Substitutions at the interface of a nanobody and a mycobacterial GatB domain protein

The starting design is a nanobody that sits against a GatB domain protein from Mycobacterium, touching it with all three CDR loops. Every structure and outcome here reflects a computed view of the interface, and none comes from an experiment.

Target sequence: MRDLVNAGAVELVAETVKHGASSKEARSWWGNFLVQKANEAGIGLDELAITPAQVAAVVRLVEGGKLSNKLAREVVAGVLAGEGEPEQVMTARGLELVRDDSLTQAAVDEALAANPDVAEKIRAARWLRRVRSSAR

Starting nanobody: EVKLVESGGGLVQPGGSLRLSCAASGSTSSIYLMGWYRQTPGKQRDLVADIYRGGGPNYGDSVKGRFTISRDNTKNTVYLQMNSLKPEDTAVYYCYGRVSYRSVYWGQGTQVTVSS

Predicted starting complex, target first:
């Protein structure tokens, strides 16, 4: 994070925090991935095709469970490529974590079918909680 | 350096249509976002629409469904098709182009007047 001591980098981090990102995540993005992208392009960090508001939006997508940390770099790469806002890039590239209950239930059902002991423990735990709630 | 030149403004009746153009010259390959803001006297500039080089359009709430933004990257030109115009659309329309967080360029503005 040596480049964060640079006055330009400090401002970018501060603006990212103002847009709702944690200080830790803002410093990480500007000090690691984005510094690397700026160096690869031979330009200043503040010359990248991304704004602090957009970095903060990516952080919120990860924290909100819509995007994994691993795939967040691909969203940022798409923003740098001029593809759109973070949510537009995430949707267009198919990077969104799937929260469809039917798909989630199918994966759970498959896992339970493959592991009968786990299925029994989950059923027992659900029954016990239901009985306790009813007694109250 | 980037220079932006708007055209296509004018006087139109309510319910009419108008098409604005904004041509960019100079270091245009670096412009990743182009679009339009508008301003009435005594008020701040409001986003009308903008569009990414990769085709991600965005619209202000008051123009959604009536205005369409498009971009021709080979001509470095952005277009704003304005349909179903209302008197409240009367403003100076400014083209803008964004190169980075700190580098935003503005055109001189073109007047759009919607009146009987």
């Amino acid at each position: 994070m040596r480049d964060l001591v640079n006055a330009g980098a400090v401002e970018l981090v501060a603006e990212t925090v103002k847009h709702g990102a944690s200080s830790k995540e803002a410093r990480s993005w500007w000090g690691n991935f984005l510094v690397q992208k700026a160096n690869e392009a031979g330009i200043g960090l503040d010359e990248l095709a991304i704004t602090p508001a957009q970095v903060a939006a990516v952080v919120r997508l990860v924290e909100g469970g819509k995007l994994s940390n691993k795939l967040a770099r691909e969203v940022v790469a798409g923003v740098l490529a001029g593809e759109g806002e973070p949510e537009q890039v995430m949707t267009a590239r198919g990077l969104e974590l799937v929260r469809d209950d039917s798909l989630t239930q199918a994966a759970v059902d498959e896992a339970l079918a493959a592991n009968p002991d786990v299925a029994e423990k989950i059923r027992a735990a659900r029954w016990l909680r239901r009985v306790r709630s009813s007694a109250r | 350096e980037v220079k932006l030149v708007e055209s296509g403004g004018g006087l139109v009746q309510p319910g009419g249509s108008l098409r604005l153009s904004c041509a960019a010259s100079g270091s245009t390959s670096s412009i990743y976002l182009m679009g339009w803001y508008r301003q009435t006297p005594g008020k701040q500039r409001d986003l009308v629409a903008d569009i990414y080089r990769g085709g991600g359009p965005n619209y202000g709430d008051s123009v959604k469904g009536r205005f369409t933004i498009s971009r021709d990257n080979t001509k470095n030109t952005v277009y704003l098709q304005m349909n179903s115009l209302k008197p409240e659309d009367t403003a100076v329309y400014y083209c803008y182009g964004r190169v980075s967080y700190r580098s935003v360029y503005w055109g001189q503005g073109t007047q759009v007047t919607v009146s009987s």

Residues are numbered sequentially along each chain, not by an antibody scheme. The binder's CDR2 lies along the target loop from G82 to E85 and reaches the helical residues Q54 and Q88. In CDR1, binder Y32 rests on target A49. CDR3 meets target E11, L12, D46, E47, T51 and P52. Each candidate is made from the best design so far and compared with it, and every substitution is in the binder.

The first candidate carries Y101->F in CDR3, where the tyrosine rests against target L12, T51 and P52. Is it predicted to outperform the starting design in binding the target?

Result: No, it is predicted to underperform by a wide margin. Phenylalanine touches the same target residues, although binder Y52 loses its contact with target E83. Only a hydroxyl has been removed, and the contacts do not explain why that costs so much.

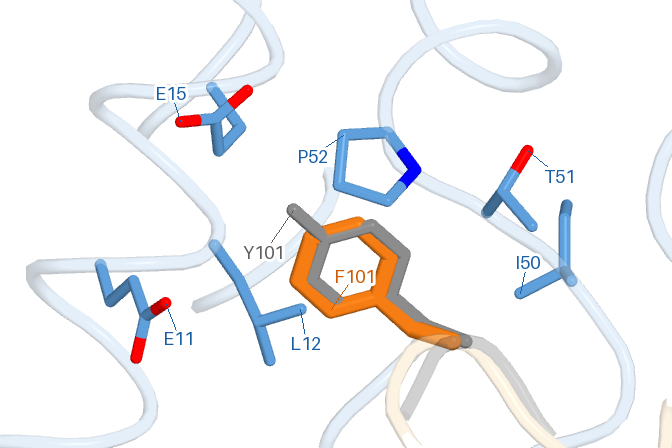
Y101->F beside target L12, T51 and P52, with the old side chain in gray, the new one in orange and target residues in blue. The close-ups each come from a single predicted structure, whose polar contacts are dashed; some don't hold up in repeat predictions, and the text doesn't count them.

In CDR2, binder Y52 hydrogen bonds to target Q54 and E85 and lies against the loop from G82 to E85. Does Y52->S reduce the binder's predicted hold?

Result: Yes, the predicted hold is greatly reduced, and the nanobody cannot be placed on the target with confidence. Serine keeps a hydroxyl, but it is probably too short to reach the same partners or cover the loop.

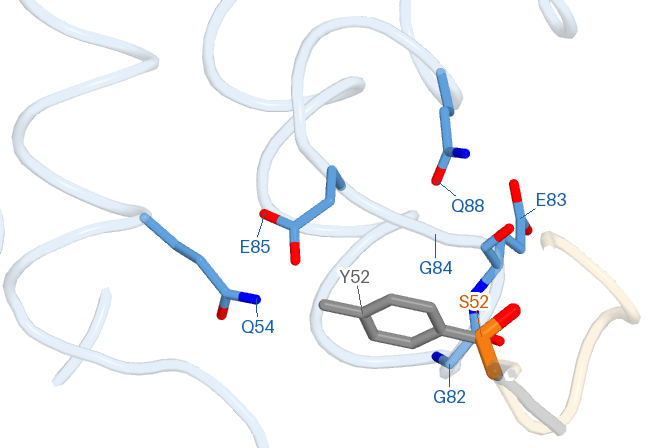
Y52->S overlaid on the earlier pose, near target Q54 and G82 to E85.

Y101->Q puts a flexible amide in place of the ring that meets target L12, T51 and P52. Would this candidate be preferred over the starting design?

Result: No, the starting design is expected to bind far better. No reliable bound arrangement emerges for the candidate. Glutamine may be a poor replacement for a broad ring against the nonpolar surfaces of leucine and proline, though the phenylalanine result shows that a ring alone is not enough.

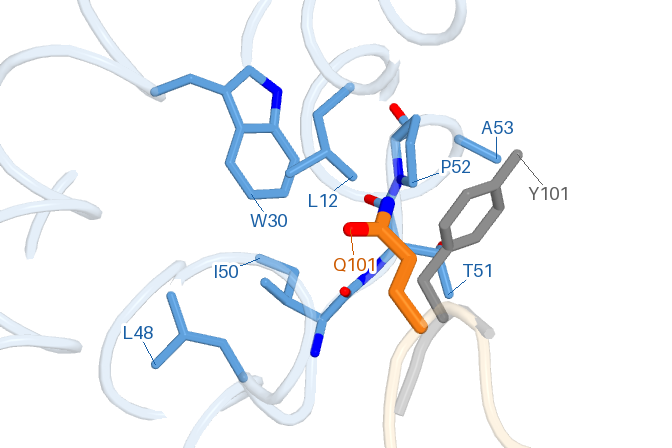
Y101->Q overlaid on the earlier pose, near target L12, T51 and P52.

Y52->M offers a long, nonpolar side chain where tyrosine bonds to target Q54 and E85 and covers the neighboring loop. Would it make predicted binding worse or better?

Result: Far worse in the prediction, with the binder's position left uncertain. Methionine has bulk, but it lacks both the flat ring and the hydroxyl, which suggests that hydrophobic bulk alone does not satisfy this site.

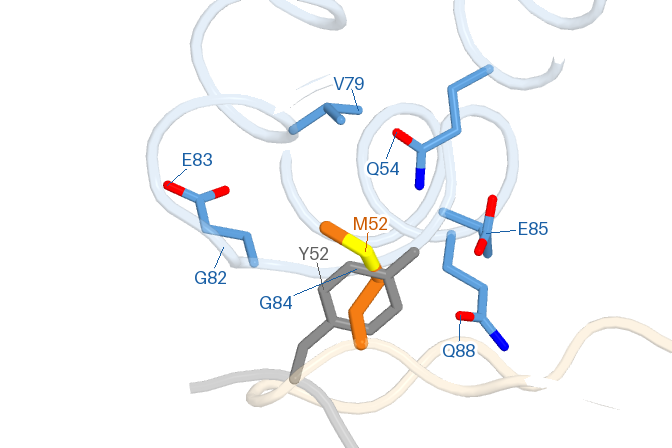
Y52->M with target Q54, V79, G82 to E85 and Q88.

Y52->N exchanges the same tyrosine, with its hydrogen bonds to target Q54 and E85, for a short amide. Would this be likely to compromise the binder's hold?

Result: Yes, the modelled hold is severely compromised, and no dependable placement is found. Asparagine can form hydrogen bonds, but presumably cannot span the loop and deliver them where tyrosine does.

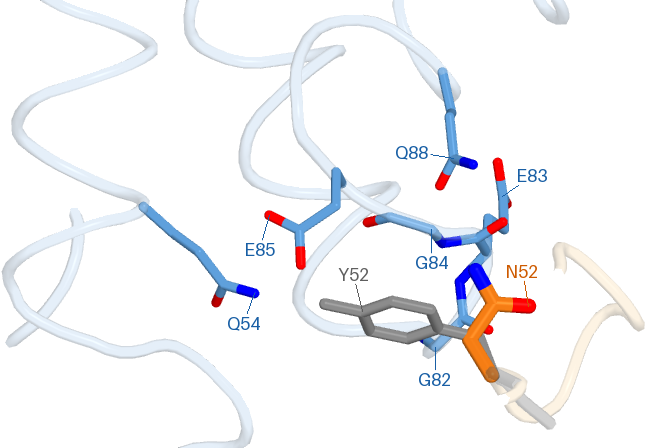
Y52->N overlaid on the earlier pose, beside target Q54 and G82 to E85.

Binder R102, in CDR3, forms salt bridges with target E11 and D46. Is a candidate with R102->F predicted to outperform the starting design?

Result: No, it is predicted to underperform, so the starting design stays. The phenyl ring lies against target G8, E11, L12 and D46, and binder Y101 gains a contact with E11. There is room for a ring, but its packing probably fails to make up for leaving the two carboxylates without their polar partner.

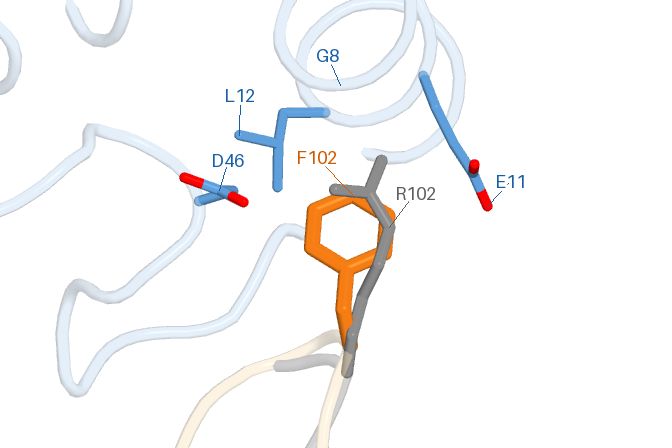
R102->F among target G8, E11, L12 and D46.

The next candidate combines Y32->M, P57->E and V99->I. Binder Y32 rests on target A49, P57 hydrogen bonds through its backbone to target Q88, and V99 only grazes target E47. Do these substitutions reduce the predicted hold?

Result: No, the predicted hold becomes firmer, and all three are carried forward in the best design so far. M32 keeps the contact with A49 and also reaches target G82, E57 keeps the backbone bond to Q88, and I99 brushes A49. A new backbone hydrogen bond joins binder G56 to target E83. A flexible methionine, or a backbone freed from proline's constraint, might let the binder settle closer to the target loop, but this comparison cannot assign the gain to any one substitution.

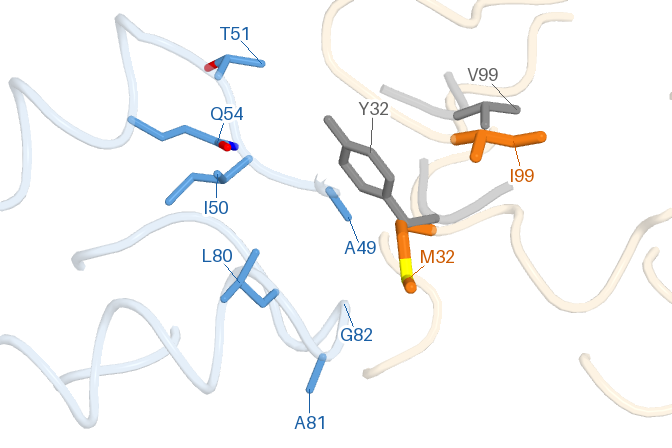
Y32->M and V99->I near target A49, T51 and G82.

On this new background, binder Y52 still bonds to target Q54 and E85 and covers the loop. Would a candidate with Y52->S now be preferred over the best design so far?

Result: No, the best design so far is predicted to bind far better. Serine again leaves the nanobody without a convincing position. The added backbone bond nearby apparently cannot compensate for the loss of the tyrosine.

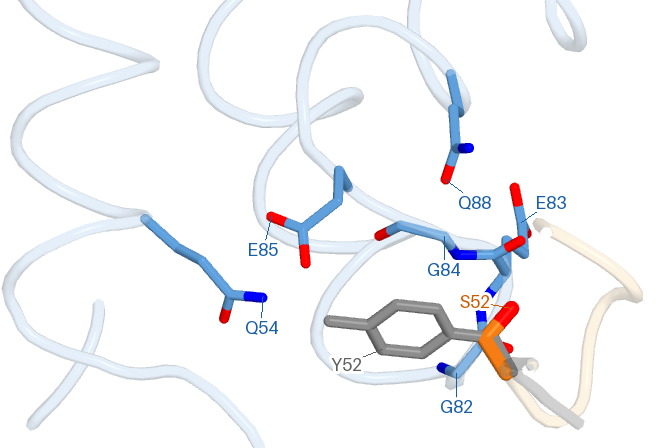
Y52->S overlaid on the earlier pose, with target Q54, G82 to E85 and Q88.

R102->Y replaces the arginine that pairs with target E11 and D46 and also presses against D46. Would it make predicted binding worse or better?

Result: Better, by the prediction, and Y102 joins the best design so far. Its ring contacts target E11, L12 and D46, and it hydrogen bonds to E11. Tyrosine seems to combine the packing that phenylalanine offers with a polar partner for the carboxylate. That points to the hydroxyl as the useful difference, although the two rings are tested on different backgrounds.

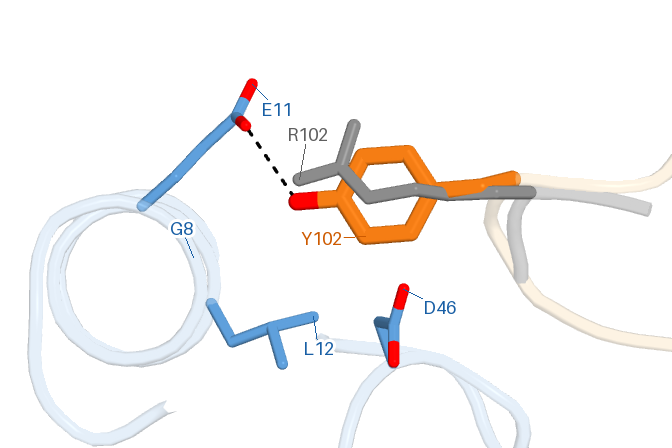
R102->Y among target G8, E11, L12 and D46.

Another candidate brings together Y52->F, E57->A and Y101->H. Binder Y52 bonds to target Q54 and E85, the E57 backbone bonds to target Q88, and Y101 leans on target L12, T51 and P52. Would the combination be likely to compromise the hold?

Result: Yes, the computed hold is much weaker, and no bound position can be trusted. Phenylalanine cannot make the hydroxyl's hydrogen bonds, and histidine presents a smaller ring. Either could contribute, as could the alanine, and their effects cannot be separated here.

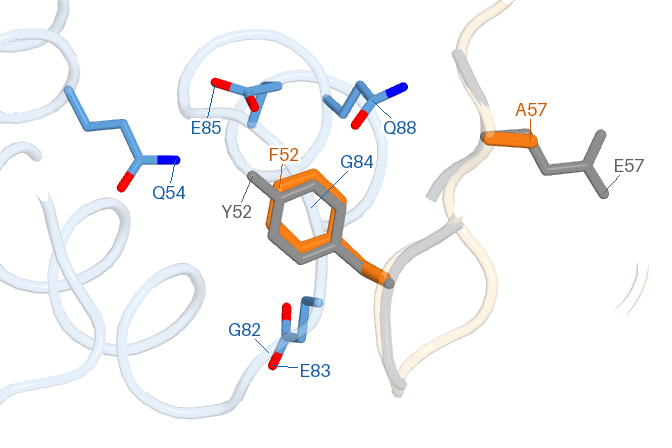
Y52->F and E57->A overlaid on the earlier pose, near target Q54, E85 and Q88.

Y101->H now comes alone, changing the ring that meets target L12, T51 and P52. Is this candidate predicted to outperform the best design so far?

Result: No, it is predicted to fall far short. Histidine stays against T51 and P52 but loses L12, plausibly because it is smaller and more polar. Together with the phenylalanine and glutamine results, this suggests that the site favors the whole tyrosine side chain.

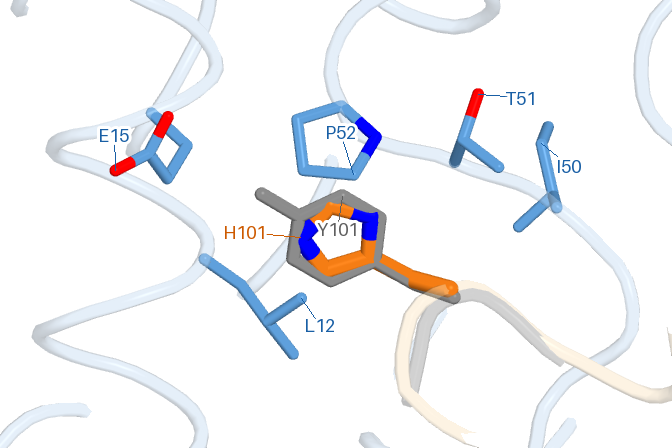
Y101->H beside target L12, E15, T51 and P52.

I99->V restores the original residue at a position that only skims target L48 and A49. Does it reduce the predicted hold?

Result: No, the predicted hold is about the same, and I99 is retained. Valine skims the same residues, so one carbon more or less seems to matter little here. The earlier gain from three substitutions therefore probably owes more to M32, E57 or both.

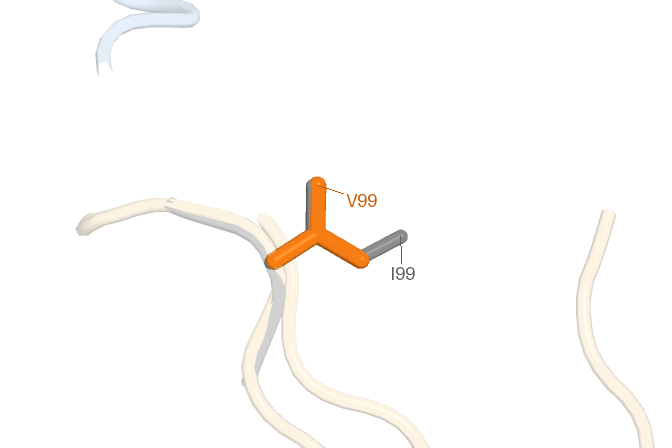
I99->V, with no target residue near enough to be drawn.

Y52->F, R53->K and Y101->H are made together. Binder Y52 bonds to target Q54 and E85, R53 lightly touches target G82, and Y101 sits against target L12, T51 and P52. Would this candidate be preferred for engaging the target?

Result: No, the best design so far is expected to bind far better, and the candidate's placement is unresolved. Since Y101->H is very costly by itself, the outcome says little about the separate effects of phenylalanine at 52 or lysine at 53.

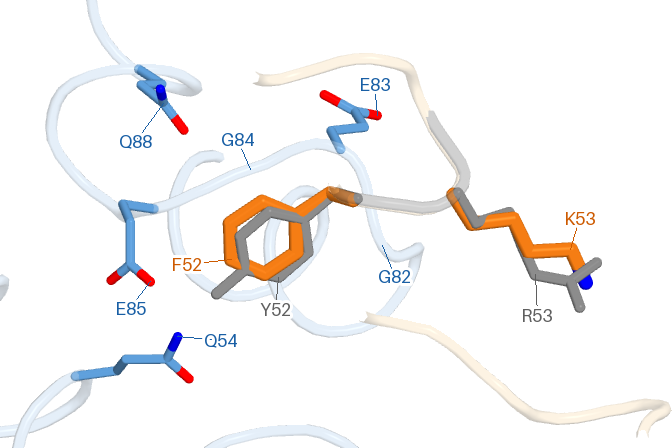
Y52->F and R53->K overlaid on the earlier pose, near target Q54 and G82 to E85.

Binder G55 makes only glancing contact with target G82 and E83, while its neighbors G54 and G56 bond to their backbones. Would G55->Y make predicted binding worse or better?

Result: Predicted binding is far worse, with no well-defined complex. A large side chain may crowd the close approach of the two backbones, or the turn may need a conformation that glycine adopts most easily.

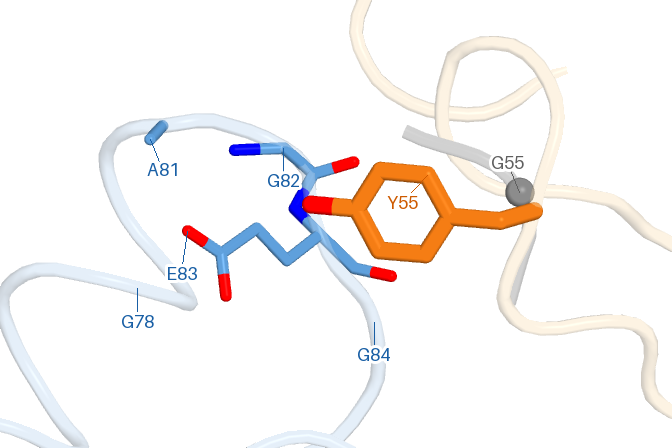
G55->Y overlaid on the earlier pose, near target G78 and A81 to G84.

Binder V104, in CDR3, has no lasting contact with the target. Would V104->K be likely to compromise the hold?

Result: Unlikely; the hold is predicted to tighten, and K104 enters the best design so far. Lysine makes no consistent contact either, and binder Y52 loses its contact with target E83, so the contacts do not explain the gain. A positive charge might be favorable near this acidic surface, but that is conjecture.

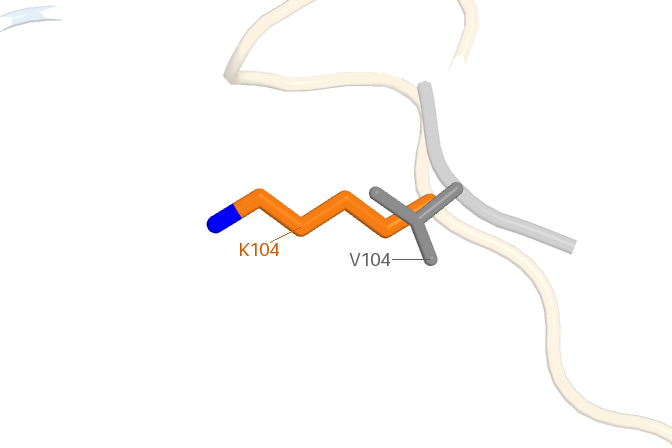
V104->K, with no target residue close enough to appear.

Binder Y52 now lies against target G82, G84 and E85 and still bonds to Q54 and E85. Is a candidate with Y52->R predicted to outperform the best design so far?

Result: No, it is predicted to underperform badly, and the nanobody has no clear docking position. Arginine could in principle pair with the loop's glutamates, but the tyrosine's shape and hydrogen bonding geometry appear to matter more than complementary charge.

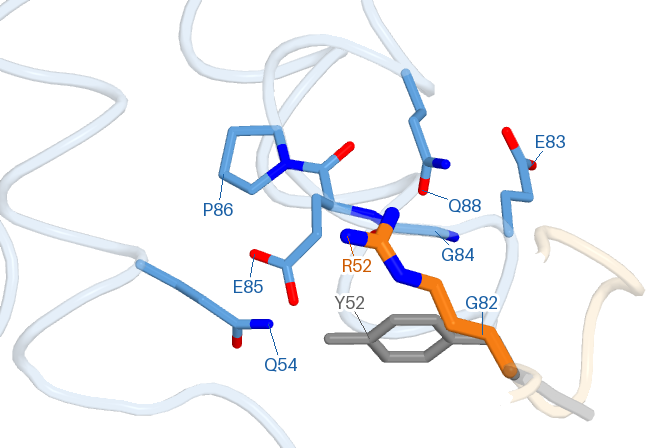
Y52->R overlaid on the earlier pose, beside target Q54, G82 to P86 and Q88.

Y52->N is tried on the current background, again replacing the ring that links target Q54 and E85. Would it be likely to reduce the binder's hold?

Result: Yes, the modelled hold drops sharply, and once more the binder cannot be reliably positioned. The gains made elsewhere do not seem to lessen its dependence on this tyrosine.

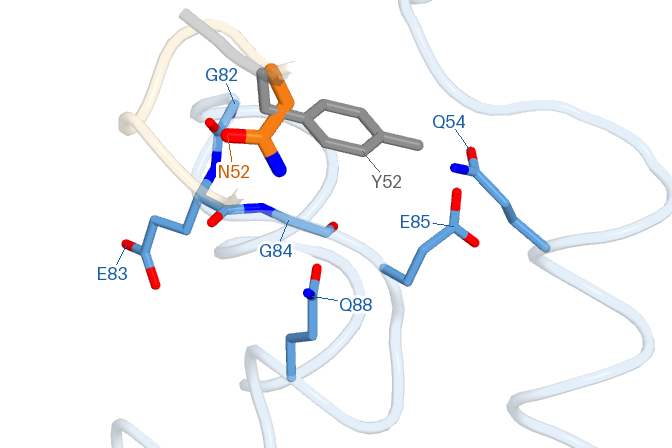
Y52->N overlaid on the earlier pose, with target Q54, G82 to E85 and Q88.

Binder S100, in CDR3, sits against target E47. Would a candidate with S100->Y be preferred over the best design so far?

Result: No, the design with serine is predicted to bind far better, and the candidate yields no trustworthy bound structure. The likely difficulty is size, since a ring may not fit where CDR3 passes close to target D46 and E47.

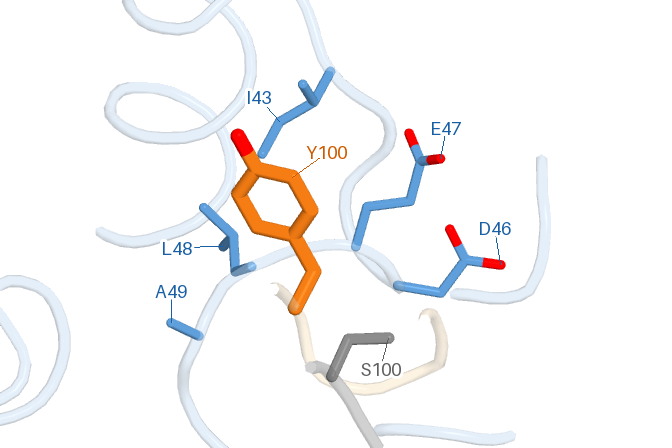
S100->Y near target I43 and D46 to A49.

The best design overall carries Y32->M, P57->E, V99->I, R102->Y and V104->K, and is predicted to bind far better than the starting design, with a confidently modelled interface.

Final nanobody: EVKLVESGGGLVQPGGSLRLSCAASGSTSSIMLMGWYRQTPGKQRDLVADIYRGGGENYGDSVKGRFTISRDNTKNTVYLQMNSLKPEDTAVYYCYGRISYYSKYWGQGTQVTVSS

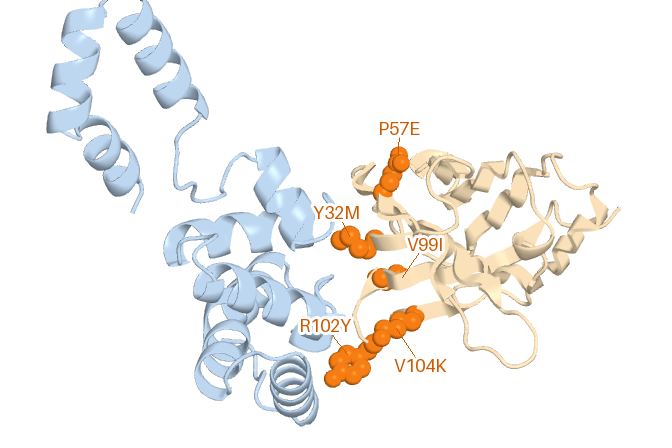
The whole final complex, with the target in pale blue, the binder in pale orange and the side chains that differ from the start as orange spheres.

Against this target, the predictions favor a binder anchored through both CDR2 and CDR3. In CDR2 they favor tyrosine at 52, lying across target G82, G84 and E85 and hydrogen bonding to Q54 and E85. Beside it, binder G54 and G56 pair with the backbone of target G82 and E83, while N58 and the backbone of E57 bond to target Q88. Binder M32 spans target A49 and G82, although its benefit is not separated from that of E57.

In CDR3 they favor a small serine at 100 against target E47, and tyrosine at 101, which in the final design meets target E15, T51 and P52, with binder R98 also resting on T51. At 102 they favor a tyrosine that covers target L12 and D46 while hydrogen bonding to E11. Position 99 accepts valine or isoleucine, and lysine is preferred to valine at 104 for reasons that remain unclear. The changes to avoid, on these predictions, are replacing Y52 or Y101, adding a bulky ring at G55 or S100, and facing target E11 with a purely nonpolar ring at 102.